Changing a nanobody against a Xanthomonadaceae regulator of ribonuclease activity B domain-containing protein

Target sequence: MNSLEDIRALFADLREQTDWNVDGPLTWGYYFTDTSRERLKPLADHLAANGYRFVELYATEDNKRYFLHMERIERLRPETLFNRNQQMEALAAEFGVETFDGIDVEGPPG

Starting nanobody, numbered sequentially along the chain: QVQLVESGGGLVQAGGSLRLSCAASGFTVRHRRMHWYRQAPGKEREWVAAIIQPGGETHYADSVKGRFTISRDNAKNTVYLQMNSLKPEDTAVYYCNVRLVSRDLRLDDYWGQGTQVTVSS

In silico complex, binder last:
């Protein structure tokens, strides 16, 4: 689990290395992984019903592992992202999904 | 581990065309903002084009609009830059770039080795 310090460092990187309004809405991505596509689908449906956008559910080249990519455009601060990551870990456990794999971030669309 | 490998550069006459390829490994290009940059001798690296997630929206520097097209092939995990109506001012090393959040939550730029494009007048 990433620390609040790690998350603060990410925000500092975003301010230094991008021209994005880091204090405003960004596109935050959330990744989950499991060997079972069937366990990932209900989690994807739950998140989609709760304001997240489904991006993709895809297999590794050997078809032995699947990744779920969900995203949401929102304003986050280091503290709120830290809490969000804890919520995502808890949600994965609730659905029996093996791993909340991590996050990503992109600038706002257009 | 993340790798980007550019290819397709070469020597071409003004008005000609080239297609550059960027083969990616260690991540999936489909869901990333992928970029092409170029650097001419003695100049700063400049942004050329981007293709963004997941709708594949494209953006271009003014100097290349209408002549260059960025695209991707998700099955091959590869991004392309089709360059038409090439001019001597397009002469540069062309780089593929992705910016990813590492597992340590650092925002890292990944670059390929570059491919040389030379446009003769």
């Amino acid at each position: 689990m990433n620390s609040l310090e790690d998350i603060r460092a990410l925000f500092a990187d975003l301010r230094e290395q991008t021209d994005w309004n880091v204090d405003g809405p960004l596109t935050w991505g959330y990744y989950f992984t499991d060997t079972s596509r069937e366990r990932l689908k209900p989690l994807a449906d739950h998140l989609a019903a709760n304001g997240y956008r489904f991006v993709e559910l895809y297999a590794t080249e050997d078809n032995k592992r699947y990744f779920l990519h969900m995203e949401r455009i929102e304003r986050l601060r280091p503290e709120t992202l830290f809490n969000r990551n804890q919520q995502m870990e808890a949600l994965a456990a609730e659905f029996g999904v093996e791993t909340f794999d991590g996050i990503d971030v992109e600038g706002p669309p257009g | 581990q993340v790798q980007l490998v550019e290819s397709g550069g070469g020597l071409v006459q003004a008005g000609g065309s080239l297609r550059l390829s960027c083969a990616a490994s260690g991540f999936t290009v489909r869901h990333r903002r992928m970029h092409w940059y170029r650097q001419a001798p003695g100049k700063e690296r400049e942004w050329v084009a981007a293709i963004i997630q997941p709708g594949g929206e494209t953006h271009y520097a003014d100097s290349v609009k209408g002549r260059f097209t960025i695209s991707r092939d998700n099955a091959k995990n590869t991004v392309y830059l089709q360059m038409n109506s090439l001019k001597p001012e397009d002469t540069a090393v062309y780089y593929c770039n992705v910016r990813l959040v590492s597992r340590d939550l650092r925002l890292d730029d990944y670059w390929g080795q570059g491919t040389q494009v030379t446009v003769s007048s």

The structures and binding effects described here are presumably sensible estimates from structure prediction, and none is a measurement.

The first candidate puts glycine in place of Leu105 in the binder's CDR3, a residue that rests against the target's Asn2, Asp6, Ile7 and Ile103. The likely effect is that binding gets weaker. Glycine only grazes target Asn2, Asp6 and Leu10, probably leaving a partly hydrophobic patch uncovered. The starting design remains the current lead.

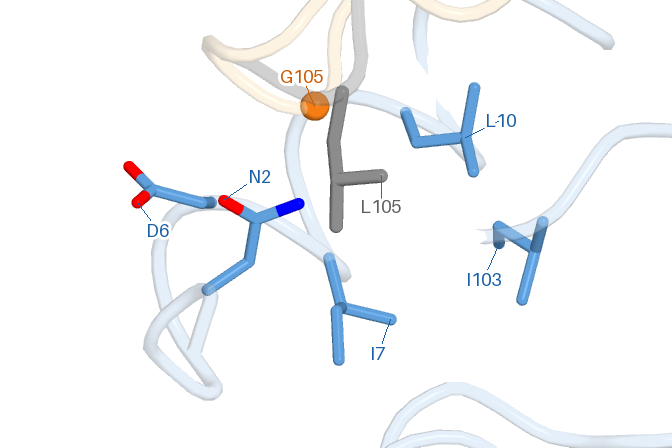
Glycine in place of Leu105 near target Asn2, Asp6, Ile7, Leu10 and Ile103, with the old side chain gray, the new residue orange and the target's residues blue. Throughout, dashed lines are the polar contacts of just the one model drawn; the text follows the consensus of the predictions, so the two can differ.

Next come asparagine in place of CDR1 Arg32, which forms a salt bridge with target Asp104, and tryptophan in place of CDR2 Pro54, which lies against target Val55. The pair is predicted to reduce affinity sharply and is dropped. The binder can no longer be placed reliably; the lost charge, the added bulk or both could be responsible.

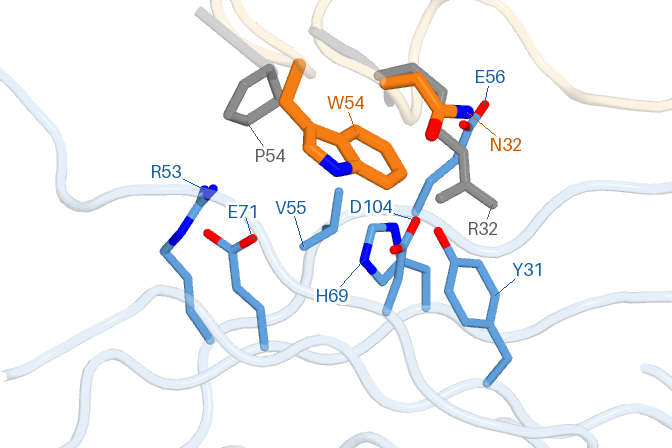
Asparagine in place of Arg32 and tryptophan in place of Pro54, laid onto the earlier pose near target Val55 and Asp104.

With leucine in place of CDR3 Arg106, the salt-bridge partner of Asp13 on the target's helix, we'd expect binding far weaker than the current lead's. No dependable pose emerges. Leucine cannot pair with a carboxylate, which suggests that this charge helps anchor the loop. Arginine stays.

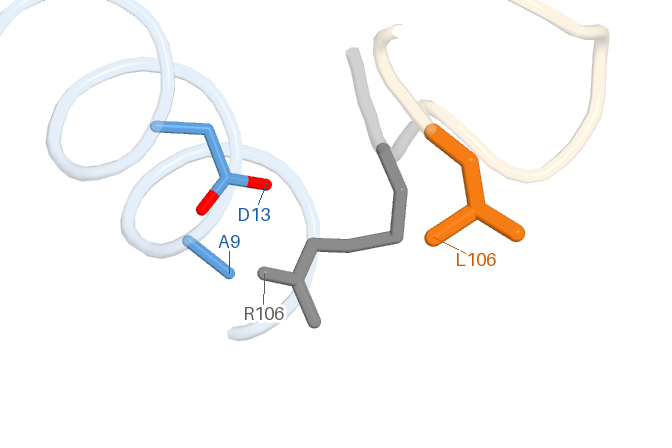
Leucine in place of Arg106, with target Ala9 and Asp13.

Another candidate has tyrosine in place of CDR1 Arg33, which pairs with target Glu106, and isoleucine in place of CDR2 Gln53, which only brushes target Thr27 and Glu106. These changes leave the nanobody a stronger binder in the prediction, and this becomes the current lead. Tyr33 lies against target Glu106 and hydrogen-bonds to Glu71, while Ile53 meets the target's Val55 and His69. Closer coverage of these strands may outweigh the lost salt bridge, though neither change can be credited alone.

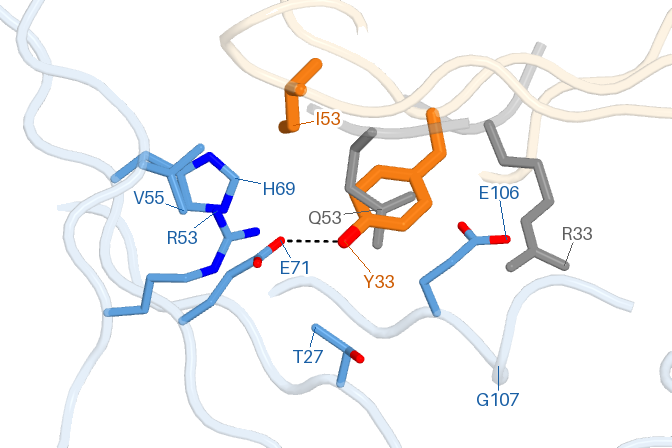
Tyrosine in place of Arg33 and isoleucine in place of Gln53, with target Val55, His69, Glu71 and Glu106.

Serine then goes in place of the binder's Asp104, a CDR3 residue in faint contact with target Asn2 and Asp6. The likely effect is that binding gets neither stronger nor weaker. Serine is just as loosely engaged, so the side chain seems to matter little in this setting. The change is not kept.

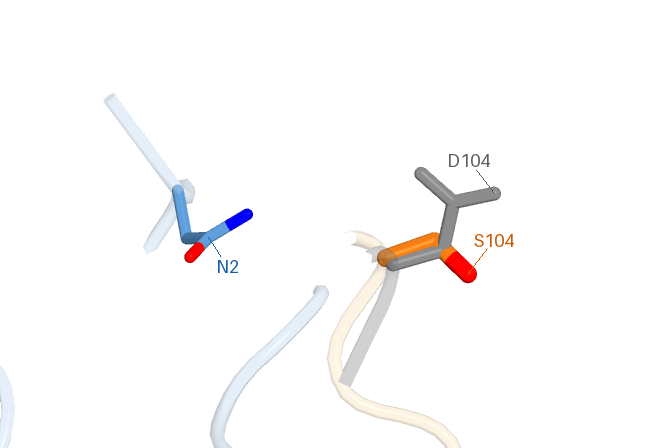
Serine in place of the binder's Asp104, beside target Asn2.

Lysine in place of Arg32 alters the binder's side of the salt bridge to target Asp104. In the modelled complex, this is an affinity-reducing change. Lysine keeps the positive charge but only skims target Tyr31 and Asp104, so the loss of the bridge is a plausible cause here. The current lead stands.

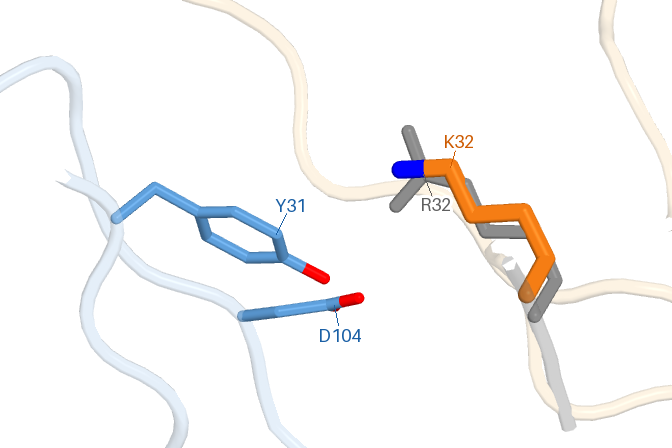
Lysine in place of Arg32, with target Tyr31 and Asp104.

The next candidate has alanine in place of CDR3 Leu107, which lies along the target's Asp13, Leu14 and Gln17 and makes a backbone hydrogen bond to Asp13. We'd expect binding much weaker than the current lead's, and the pose becomes uncertain. Alanine could still make the backbone bond, so the missing hydrophobic bulk against the helix is the likelier problem. Leucine stays.

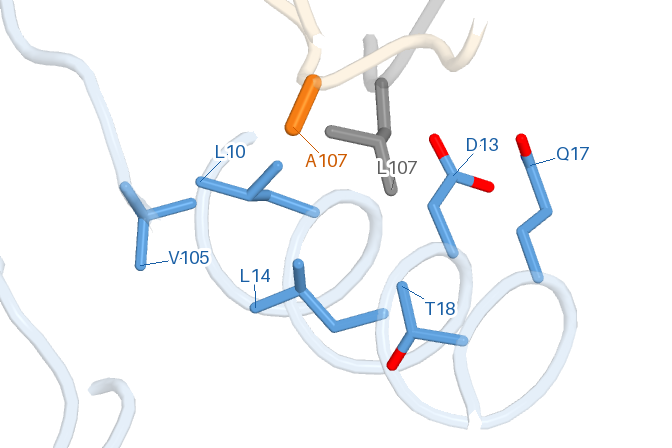
Alanine in place of Leu107, laid onto the earlier pose near target Asp13, Leu14 and Gln17.

Arginine goes in place of CDR1 His31, which hydrogen-bonds to target Glu56 and leans on Tyr58. This leaves the nanobody a stronger predicted binder, and it takes over as the current lead. Arg31 keeps the contact with Tyr58 and forms a salt bridge with Glu56. That pairing apparently outweighs losses elsewhere: binder His35 gives up a hydrogen bond to target Glu106, and Ile53 leaves target Val55 and His69.

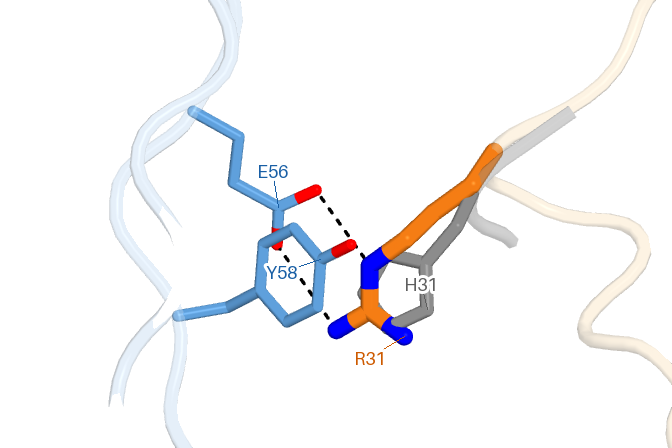
Arginine in place of His31, with target Glu56 and Tyr58.

Asparagine now goes in place of both Tyr33, which rests on target Glu106, and CDR3 Arg103, which forms a salt bridge with target Asp101 and hydrogen-bonds to its backbone and to Asn2. The likely effect is that binding gets much weaker, so neither is kept. Asn33 still meets Glu106, but Asn103 only grazes Asn2. The pose shifts, parting binder Arg31 from target Tyr58 and framework Trp47 from target Pro109 and Gly110. Losing the Asp101 pairing is a reasonable suspect, though the changes are not separated.

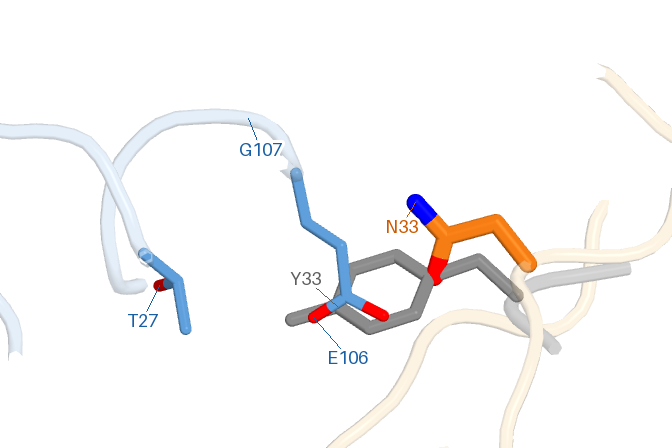
Asparagine in place of Tyr33, with target Thr27, Glu106 and Gly107.

Lysine in place of Arg32 is tried on the current lead, which now carries Arg31 and still bridges from Arg32 to target Asp104. Here it is computed to be a strongly affinity-reducing change, and it is set aside. Yet Lys32 forms salt bridges with target Asp104 and Glu106 and hydrogen-bonds to the backbone of Val105. Binder Arg30 loses its bridge to target Glu56, which may contribute, but the lysine's own contacts do not explain the drop.

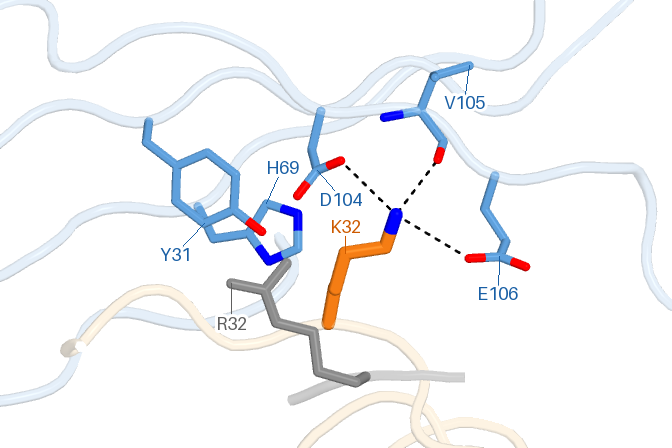
Lysine in place of Arg32, with target Asp104, Val105 and Glu106.

The following candidate combines alanine in place of Pro54, which sits against target Arg53 and Val55, with serine in place of Leu107, which lines the helix at target Asp13, Leu14 and Gln17. We'd expect binding far below the current lead's. The binder adopts a different pose, with Ala54 just reaching target Asp104 and Ser107 just reaching Glu56. This fits a need for bulk at binder position 107, though the proline may matter too. Both are discarded.

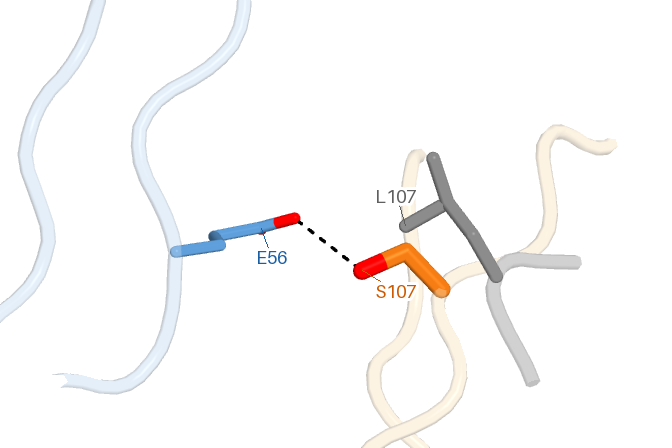
Serine in place of Leu107 near target Glu56, with the old binder laid onto the new pose.

Next, asparagine goes in place of the binder's Asp104, loosely adjacent to target Asn2 and Asp6, and arginine in place of Leu105, whose contacts include target Ile7 and Ile103. The pair leaves a much weaker binder by prediction, with no trustworthy pose, and is not kept. A charged group would suit those isoleucines poorly, but the asparagine cannot be cleared of blame.

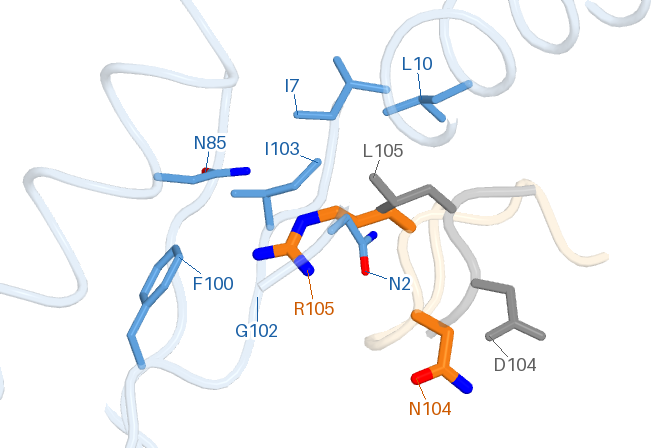
Asparagine in place of Asp104 and arginine in place of Leu105, near target Asn2, Ile7, Leu10 and Ile103.

Another candidate puts histidine in place of Arg32, the partner of target Asp104, and arginine in place of Tyr33, which rests on target Glu106. The likely effect is that binding gets far weaker. Arg33 stays against Glu106 and bridges to target Glu71, but His32, shorter and mostly neutral, hardly reaches Asp104. Binder Arg31 also loses its bridge to target Glu56, and Trp47 leaves target Pro109. These losses presumably outweigh the new pairing. The current lead is unchanged.

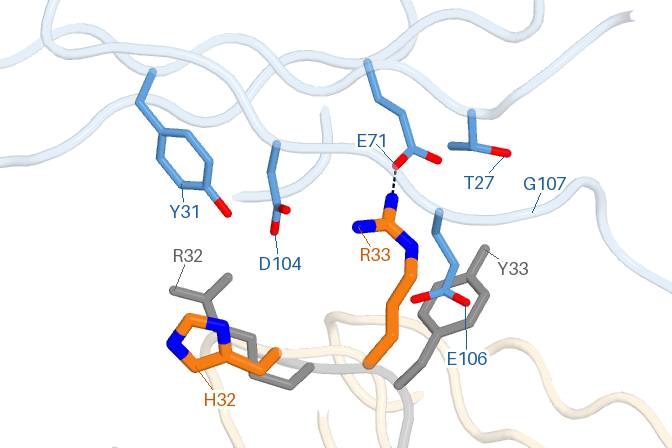
Histidine in place of Arg32 and arginine in place of Tyr33, with target Glu71, Asp104 and Glu106.

Serine in place of the binder's Asp104, still only lightly touching target Asn2 and Asp6, is now tried with Arg31 present. This time it is predicted to cut affinity heavily and is dropped. Serine grazes Asn2, which explains little. Farther off, binder Arg30 trades target Glu56 for Asp101 and Tyr31, and binder Val29 gains a backbone hydrogen bond to target Tyr58. The effect may therefore be indirect, and it seems to depend on the surrounding sequence.

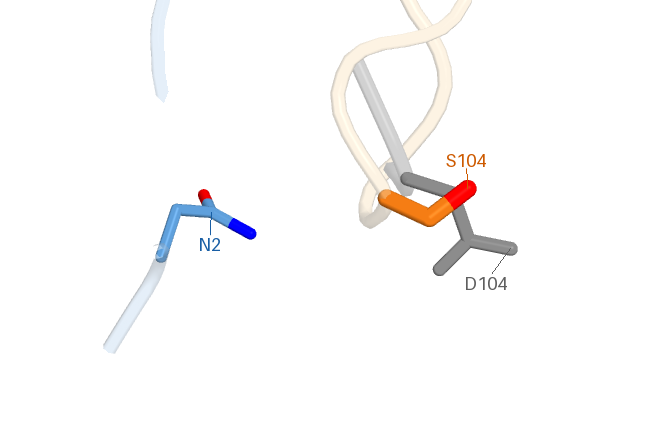
Serine in place of the binder's Asp104, with target Asn2.

The next candidate pairs lysine in place of Arg32, the bridge to target Asp104, with valine in place of CDR3 Asp109, which only brushes target Gln17. We'd expect binding stronger than the current lead's, and both changes are carried forward. Lys32 keeps the bridge, Val109 takes over from Leu107 against the side of Gln17, and Leu105 gains contact with target Leu10. Since lysine alone fared badly on the same lead, valine is the likely source of the gain, perhaps by covering the helix and removing a negative charge near an acidic surface. Valine is not tested with Arg32.

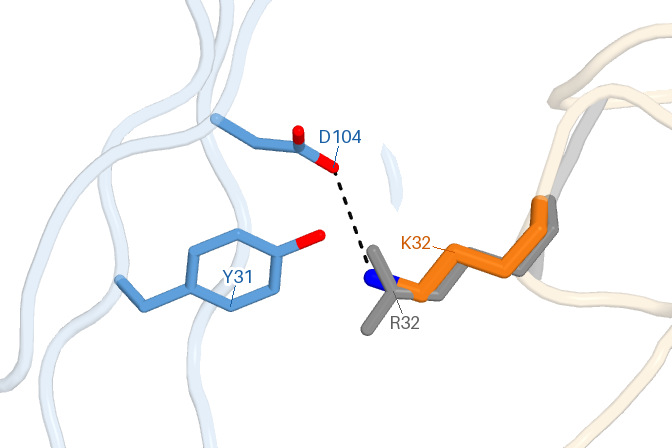
Lysine in place of Arg32, next to target Tyr31 and Asp104.

Arginine then goes in place of CDR3 Val101, which sits against target Leu10 and Asp104, along with lysine in place of Arg103, which binds target Asn2 and Asp101. In the modelled complex, the pair greatly reduces affinity and is not kept. The pose is different: Arg101 bridges to target Glu71 but comes close to the like-charged target Arg53, while Lys103 finds no lasting partner. Either change could have dislodged CDR3.

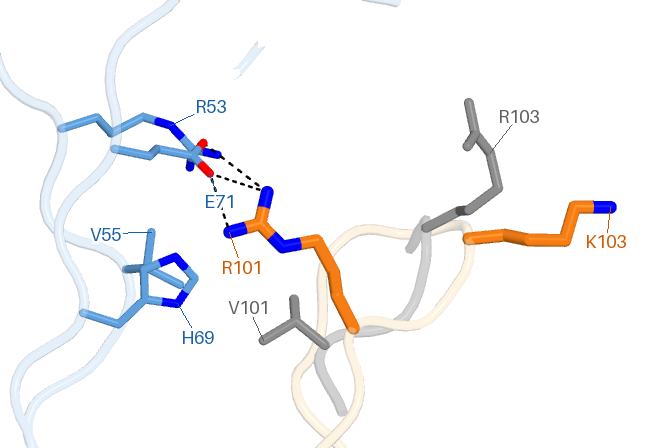
Arginine in place of Val101 and lysine in place of Arg103 near target Arg53, Val55, His69 and Glu71, with the old binder laid onto the new pose.

The best design overall carries Arg31, Lys32, Tyr33, Ile53 and Val109. It has a confidently modelled interface and is predicted to bind far more strongly than the starting nanobody.

Its sequence: QVQLVESGGGLVQAGGSLRLSCAASGFTVRRKYMHWYRQAPGKEREWVAAIIIPGGETHYADSVKGRFTISRDNAKNTVYLQMNSLKPEDTAVYYCNVRLVSRDLRLDVYWGQGTQVTVSS

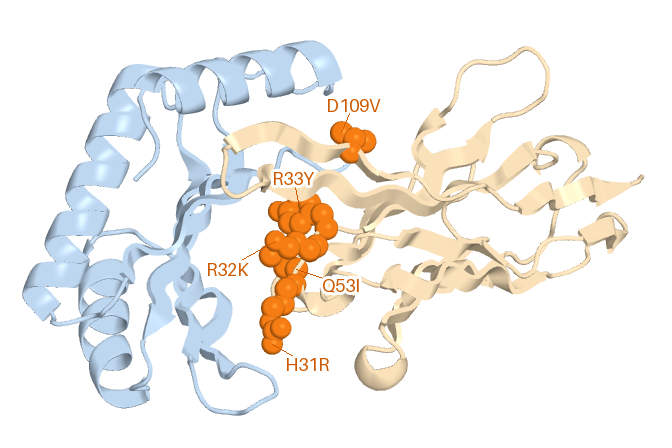
The whole final complex, with the target pale blue, the binder pale orange and the side chains that differ from the start as orange spheres.

The predictions favor a binder that meets this target's acidic residues with positive side chains: Arg30 and Arg31 at target Glu56, arginine or lysine at position 32 for target Asp104, Arg103 at target Asp101, and Arg106 at target Asp13. Lysine is no automatic substitute for arginine, succeeding at position 32 only alongside Val109. Nor does every acid need a charged partner, since tyrosine at position 33, introduced with Ile53, serves against target Glu106.

They also favor hydrophobic CDR3 side chains along the target's helix: Val101 at Leu10, Leu105 at Ile7, Leu10 and nearby Ile103, Leu107 at Leu14, and Val109 at Gln17. The binder's Trp47, Ile52 and His59 complete the interface around target Pro109, though they are never varied.

What the predictions discourage is shrinking Leu105 or Leu107 or removing the charge of Arg106. Charges at binder positions 101 and 105, and replacements for Pro54 or Arg103, also fare badly, though only in combination with other changes. Even a lightly engaged residue such as the binder's Asp104 cannot be assumed free to change once the sequence around it differs.